# Designing a minibinder against a methyltransferase domain-containing protein

Our target was a methyltransferase domain-containing protein.

Target sequence: MKDKSKEFWEERYSDEEYIYGKDPNVFFRTELGKLNPNSILLPADGEGRNAVFAAKTGWDVTAFDLSKAGKAKAIELAERNDVEINYEVTSAQEFDSHIKFEVIALIYAHFNAEDRPGIHNHLLQFLKPGGILIFEAFSKKQLDYNSGGPKEQAMLFSKEELRNEFSGLTIKYLEELEIEQNEGKYHKGKSCVLQMIGEKN

Starting binder: MKKLRKKIFKARRAVNEAENLIPKPTKEQKKEIFVKVFKDFGFSKKQIEILIKGFIFGNGIALPIVIYALLQ

Predicted starting complex, target first:
């Protein structure tokens, strides 16, 4: 199962076309725009659309993903946009950093269900005191839609799971809502998502 | 433009490393760190003022626009 995740994403990212588009996620863009640029971590960033947006607006970007093909596409996008990003090929479990970040953005970062709570706890160690988590991902209700995302319920989220898995944060915003997505060929149409803003004390 | 972009990137990472030495730095402390580090990287006072407006106390002005301003 875990080995299939890496091979799955390597195959998807090998296509020259950007499968999730080149524009940033709308919620991410909106919420990042309220903050003064500093350091940001983007786990499971894929092809770099969000990382490059953050870099263009003045953030010191660190991103990672499992896929070398994803990294190559993200670096190419950064070059086209005249920005620099730090993009590592690593798993969420193995990610390590000698600095902490003002922002962590988990944007459609769907991990295997058995690993997910540990991964979230591990990543939160890299959030500075007073730092902000920006989160958007598919709700368990997404199973009633045809617009993308994991088909296994355990890889999707509920409000309660977010409260439990991010209980170390003060939740500033948490909503489950239907949105109209247009983020590449795999994320189009009506979707049910969870959006969250958390602050580390 | 590419050389300047990379220099700014390296200086920004040095700023973030310095900020990590203080658990909850104030806005004033962040500004002081930013100024000191960029000065050590060879940026002029005028260039630092432009960068502050664009990155730290500005409204998220796109990096290519900030670099263009530094070249004028």
């Amino acid at each position: 199962m875990k080995d299939k995740s890496k091979e799955f994403w390597e195959e998807r990212y090998s296509d020259e076309e950007y499968i999730y588009g080149k524009d940033p996620n709308v919620f991410f863009r909106t919420e990042l725009g309220k903050l003064n640029p500093n350091s940001i971590l983007l786990p499971a960033d894929g092809e770099g659309r969000n990382a490059v947006f953050a870099a263009k607006t003045g953030w010191d970007v660190t991103a990672f993903d499992l896929s070398k093909a994803g990294k190559a596409k993200a670096i190419e996008l950064a070059e086209r946009n005249d920005v620099e990003i730090n993009y590592e090929v690593t798993s969420a479990q193995e990610f390590d950093s000698h600095i902490k970040f003002e922002v962590i953005a988990l944007i459609y970062a769907h991990f295997n269900a058995e690993d997910r709570p540990g991964i979230h706890n591990h990543l939160l160690q890299f959030l500075k005191p007073g730092g902000i988590l920006i989160f958007e991902a598919f709700s368990k209700k997404q199973l009633d839609y045809n617009s993308g995302g994991p088909k296994e319920q355990a890889m999707l989220f509920s409000k309660e799971e977010l409260r439990n898995e991010f209980s170390g944060l003060t939740i500033k915003y948490l909503e489950e809502l239907e949105i109209e997505q247009n983020e590449g060929k795999y994320h189009k149409g009506k979707s049910c998502v969870l959006q969250m803003i958390g602050e580390k004390n | 433009m590419k050389k300047l972009r990379k220099k700014i990137f390296k200086a920004r990472r040095a700023v973030n490393e310095a900020e990590n030495l203080i658990p909850k730095p104030t806005k004033e402390q962040k500004k002081e760190i930013f100024v000191k580090v960029f000065k050590d990287f060879g940026f002029s006072k005028k260039q630092i003022e432009i960068l502050i407006k664009g990155f730290i106390f500005g409204n998220g002005i796109a990096l290519p626009i900030v670099i263009y301003a530094l070249l004028q």

Every structure and binding effect here was computed, not observed.

## Step 1: E19Q, N20S, I56L

We began with three binder changes. E19 hydrogen-bonded to target N38 and formed a salt bridge with K128, N20 met target I99 and the K100 backbone, and I56 grazed target N36. Predicted binding fell sharply, and no reliable pose emerged. Losing E19's charge and N20's reach may both have mattered.

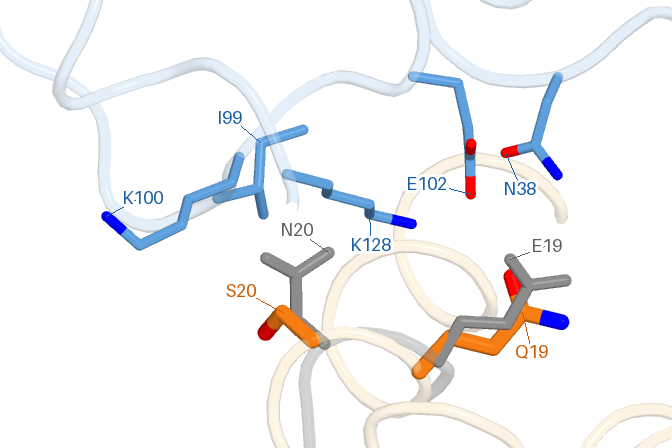
E19Q and N20S near target N38, K100 and K128, with old side chains gray, new ones orange and target residues blue. Throughout, dashed lines are the polar contacts of just the one model drawn; the text follows the consensus of the predictions, so the two can differ.

## Step 2: K2H, R5K, P23M

Binder K2 paired with target E79, R5 with target E79, D82 and E84, and P23 brushed target P129. The variant was predicted to bind less tightly than the current lead, still our starting design. Its placement was uncertain. Perhaps lysine could not span several carboxylates as arginine had.

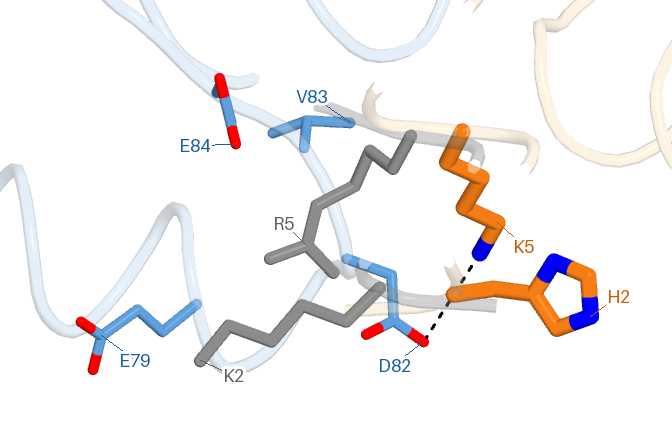
R5K and K2H beside target E79, D82 and E84.

## Step 3: A62D, P64K

Binder A62 and P64 both skimmed target K56, and P64 also target N81 and D82. The computed effect was favorable, and we carried both changes forward. D62 remained peripheral, while K64 formed a salt bridge with target D82. That charge pairing was a plausible cause, though neither change was tested alone.

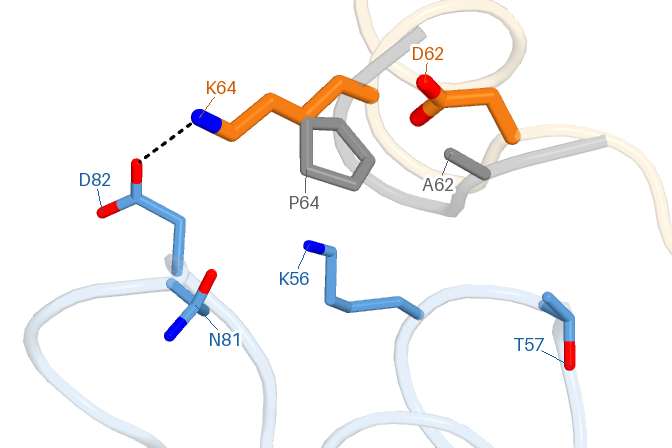
P64K and A62D near target K56, N81 and D82.

## Step 4: E17S, K64R

Binder E17 hydrogen-bonded to target H98 and rested on I99, while K64 held its new salt bridge. The predicted interface was worse than the current lead's. Serine, probably too short, lost the hydrogen bond, and R64 left target D82 for the like-charged K56.

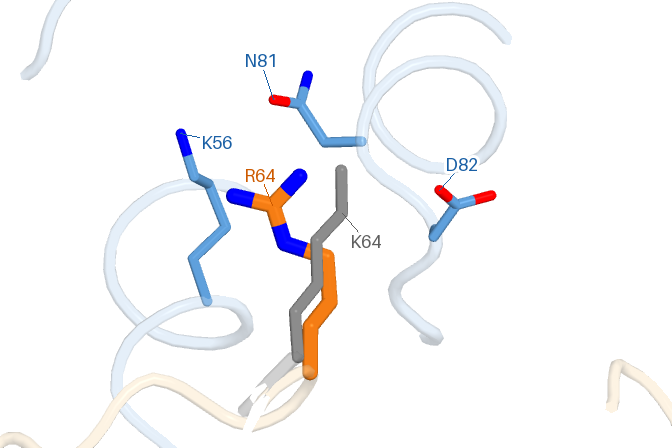
K64R with target K56, N81 and D82.

## Step 5: R5H, N20D, G60A

Binder R5 engaged the target's acidic cluster, N20 bonded to the target's K100 backbone, and G60 lay lightly against target P37 and T57. With these changes, we saw much looser predicted binding and no dependable pose. Histidine, shorter and mostly neutral, was probably a poor substitute among those acids.

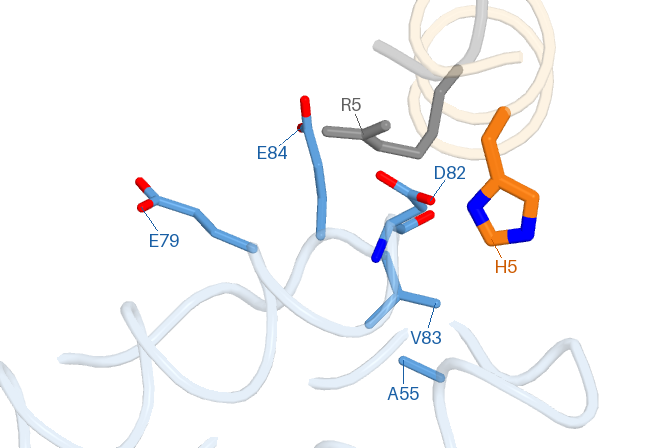
R5H facing target E79, D82 and E84.

## Step 6: F9R, R12N, G60N

Binder F9 lay across target E84, I85 and N86, R12 hydrogen-bonded to the target's G58 backbone, and G60 made only glancing contact. The prediction was a large regression, and the binder could not be placed reliably. Removing an aromatic face and a long hydrogen-bond donor together may have unseated the first helix.

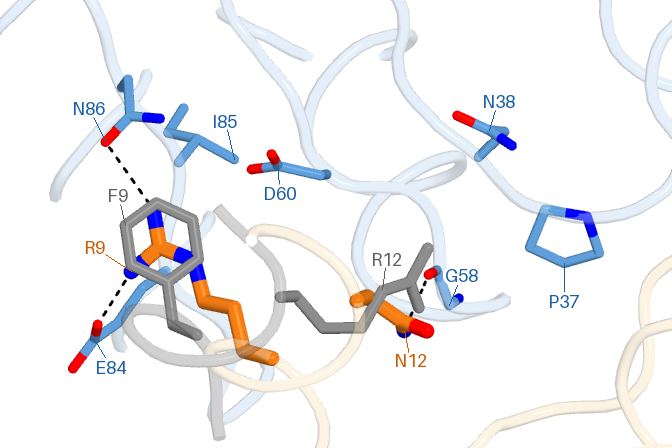
F9R and R12N near target G58, E84, I85 and N86.

## Step 7: N20D

Now consider a single change at binder N20, which packed against target I99 and bonded to the K100 backbone. Predicted binding was reduced. D20 packed against both residues but lost the hydrogen bond, and binder K64 lost its salt bridge. The likely lesson was that aspartate kept asparagine's shape but lacked its hydrogen-bond donor.

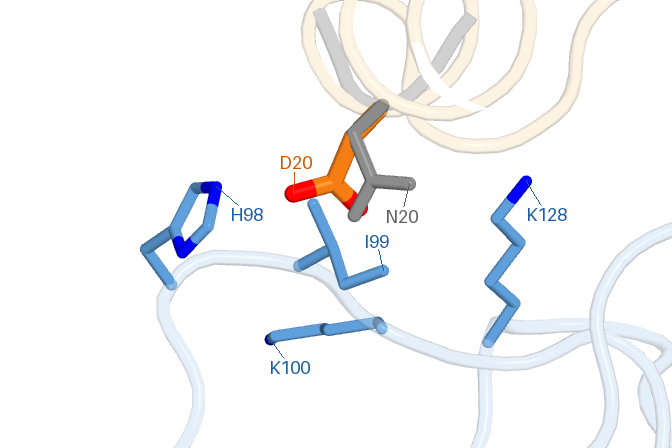
N20D beside target I99 and K100.

## Step 8: K64R

Here binder K64, paired with target D82, changed on its own. The modelled complex bound less tightly than the current lead. R64 still touched D82, but without a salt bridge, and binder K30 lost its pairing with target E102. As in step 4, keeping the charge was not enough, so lysine's geometry apparently fitted better.

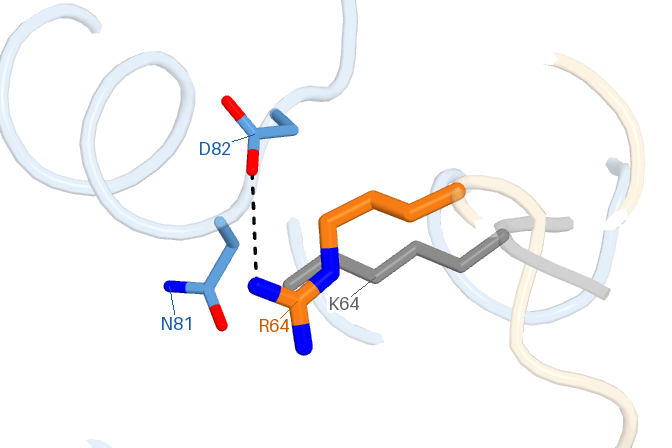
K64R next to target N81 and D82.

## Step 9: E19S, P23M, F55N

Binder E19 linked target N38 and K128, P23 sat at the edge of target P129, and F55 covered target G58. The predicted effect was strongly detrimental, leaving no trustworthy pose. Smaller polar residues presumably replaced neither the salt bridge nor the aromatic cover.

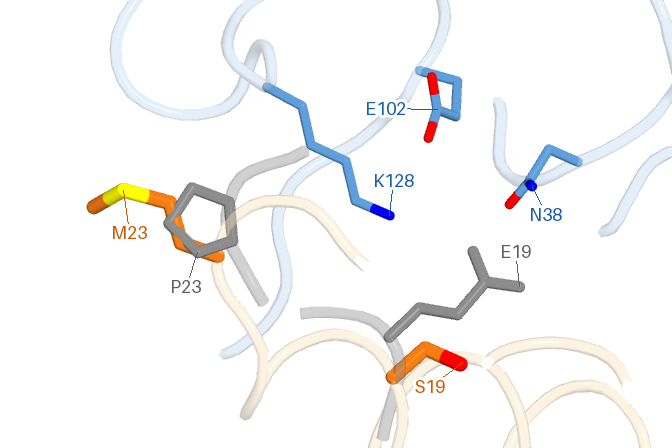
E19S and P23M, with target N38, E102 and K128.

## Step 10: K30L, I61N, K64F

Binder K30 and K64 paired with target E102 and D82, respectively, while I61 grazed target K56, T57 and G58. The computed interface was far poorer than the current lead's, and its geometry was unresolved. Two salt-bridging lysines had become hydrophobic, probably a bad match for acidic partners.

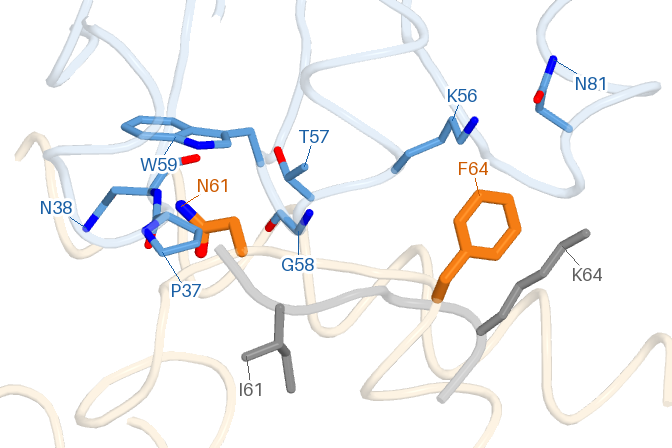
K64F and I61N, overlaid on the earlier design's pose, near target K56, T57, G58 and N81.

## Step 11: K24R, G54P, G60L

Binder K24 rested on target P129, G54 had no lasting contact, and G60 skimmed target P37 and T57. This time we saw tighter predicted binding, and the variant became the current lead.

R24 kept P129 and added a hydrogen bond to the target's N201 backbone. P54 brushed target P37, and L60 packed against target G33 and T57. Nearby, binder G58 bonded to target N36, and binder I61 settled on target P37. Arginine's reach or proline's stiffness may have helped, but the credit could not be divided.

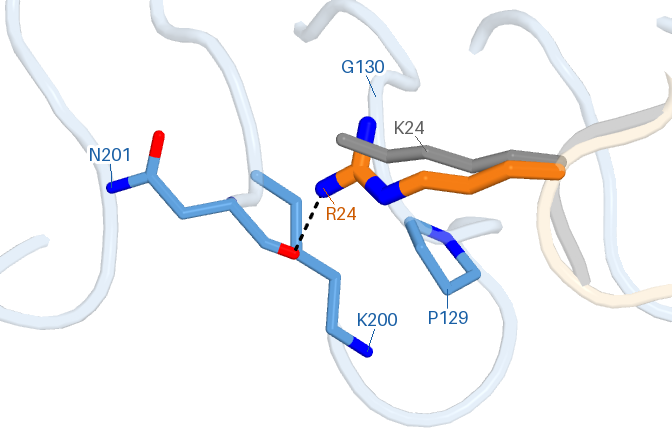
K24R near target P129 and N201.

## Step 12: N20Q, R24A, D62I

Binder N20 and R24 bonded to the target backbone at K100 and N201, while D62 only brushed target K56. The prediction marked a steep drop from the current lead. Q20 kept its bond, but A24 and I62 had no persistent contacts, and binder E19 lost its bond to target N38. Truncating the arginine was a likely contributor.

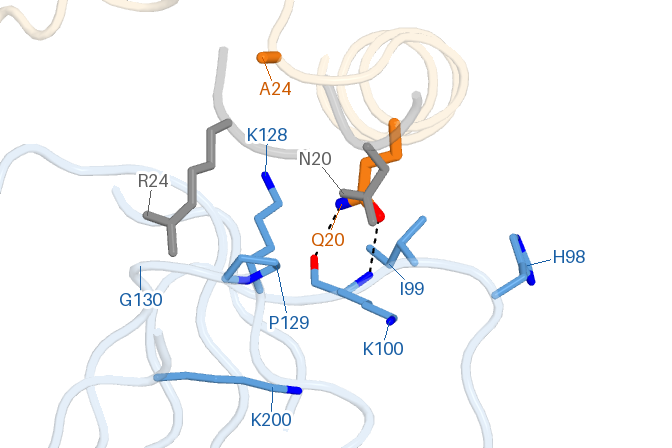
N20Q and R24A near target I99, K100 and P129.

## Step 13: F55L, F57N, N59E

Binder F55 lay on target G58, F57 grazed target N36, and N59 hydrogen-bonded to the target's G33 backbone. Modelled binding weakened. L55 and N57 kept similar contacts, but E59 lost touch, and binder G58 and I61 released target N36 and P37. Glutamate, unable to donate a hydrogen bond, may have loosened this loop.

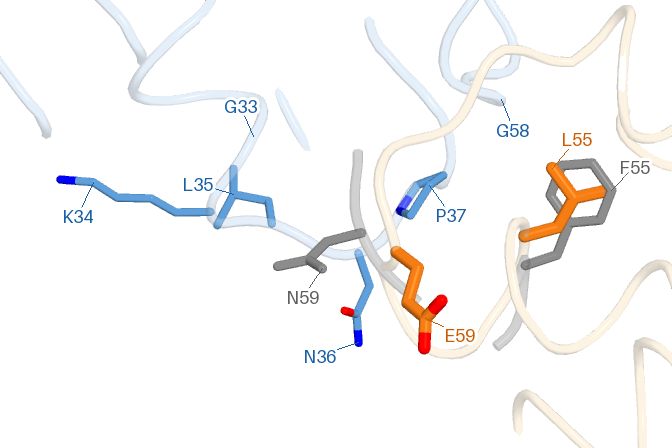
F55L and N59E near target G33, N36 and G58.

## Step 14: K30V, F57H, I61V

Binder K30 paired with target E102, F57 lay at the fringe of target N36, and I61 packed against target P37. This variant was predicted to bind far less tightly, with no convincing pose. The valines removed a charge and trimmed a hydrophobic contact, either of which could have been costly.

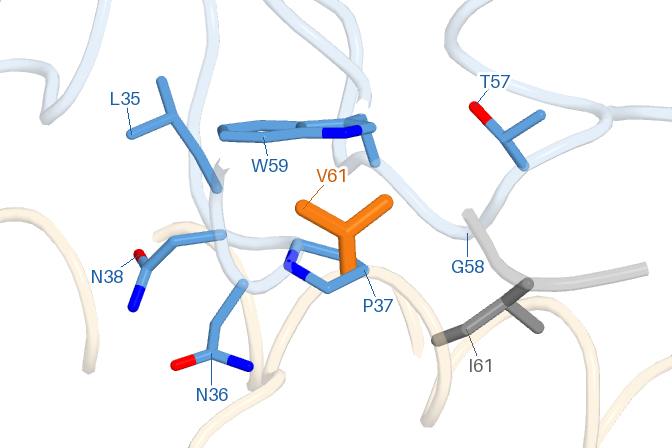
I61V, superimposed on the earlier design's pose, near target P37, T57 and G58.

## Step 15: R5Q, R24M, F55H

Binder R5 bridged target D82 and E84, R24 held target P129 and N201, and F55 covered target G58. The computed effect was severely unfavorable, and the pose was uncertain. Glutamine could not form R5's salt bridges, nor methionine R24's hydrogen bond, which may explain the loss.

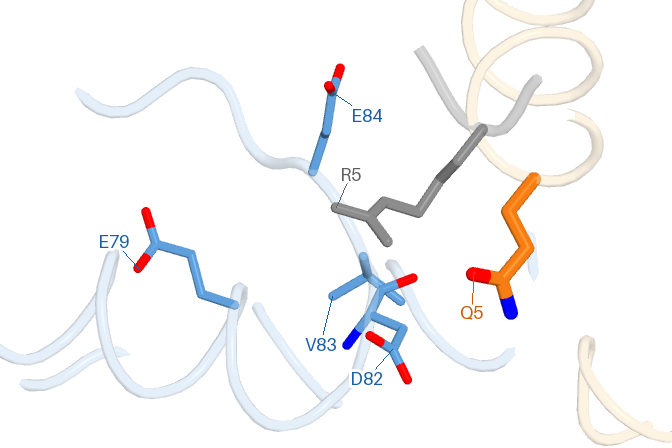
R5Q opposite target D82, V83 and E84.

## Step 16: L60G

This change restored the original glycine at binder position 60, where leucine packed against target G33 and T57. The predicted interface was better, and we kept the change. G60 only grazed target G33 and L35, but binder N59 now packed against L35. Glycine's flexibility may have let the loop settle, suggesting that step 11 had gained despite its leucine.

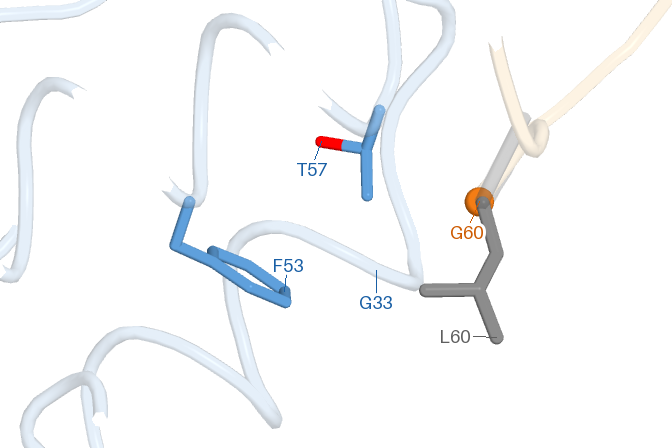
L60G near target G33, F53 and T57.

## Step 17: D40K, Y68K, A69K

Binder D40, on the second helix, and Y68 and A69, on the fourth, had no sustained target contact. With lysine at all three, predicted binding tightened, giving a new current lead. The lysines stayed clear of the target too, so contacts did not explain the gain. Longer-range attraction to the target's acids was one possibility.

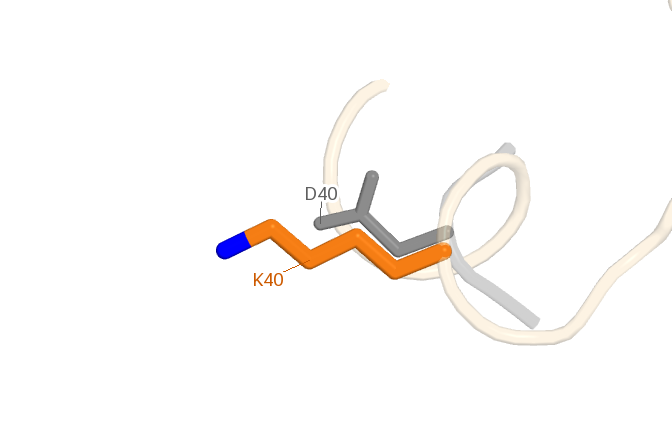
D40K, with no target residue near enough to show.

## Step 18: E17Q, E19F, G60M

Binder E17 bonded to target H98, E19 engaged target N38 and K128, and G60 lightly touched target G33 and L35. The prediction was a major setback. Q17 and F19 still packed against the target, but both hydrogen bonds and the salt bridge were gone. M60 packed against target G33, F53 and T57. Added packing apparently could not repay the lost polar contacts.

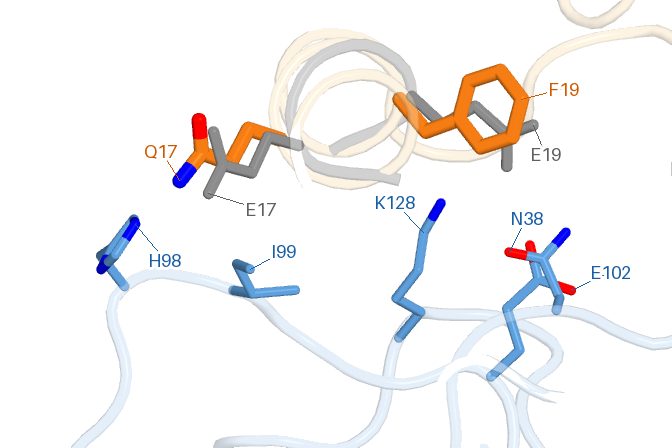
E19F and E17Q near target N38, H98 and K128.

## What the predictions favor

The best design came from step 17, carrying K24R, D40K, G54P, A62D, P64K, Y68K and A69K. Its modelled interface was confident, and its predicted binding was far better than at the start.

Final binder: MKKLRKKIFKARRAVNEAENLIPRPTKEQKKEIFVKVFKKFGFSKKQIEILIKPFIFGNGIDLKIVIKKLLQ

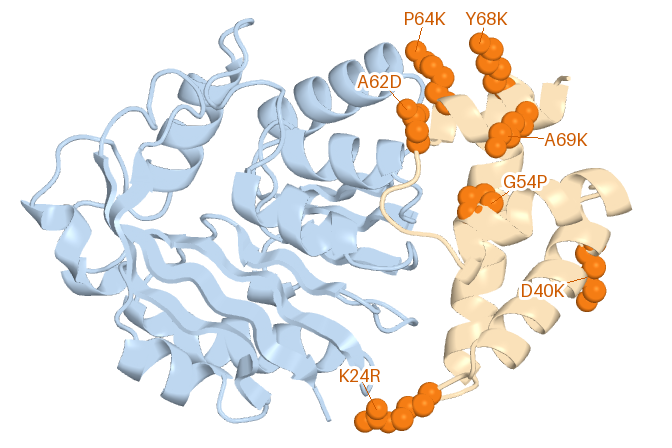
The final complex, with the target pale blue, the binder pale orange and side chains that differ from the start as orange spheres.

So what did this target want? The predictions favored a first helix with matched charges: binder R5 against target D82 and E84, R13 against target D60, and E19 against target K128. Between them, aromatic F9 covered target E84 and I85, while R12, N16, E17 and N20 supplied hydrogen bonds. Beyond that helix, R24 reached the target's N201 backbone, and K30 met target E102.

Binder residues 55 to 63 lay along the target near N36 and K56, using backbone hydrogen bonds, hydrophobic F55 and I61, and a flexible G60. Lysine was preferred to arginine at binder position 64, although its salt bridge was absent from the final model.

The predictions argued against aspartate at binder position 20, leucine at 60, and trading charged contacts for hydrophobic bulk. Most changes came in groups, so the single changes at positions 20, 60 and 64 gave the firmest lessons.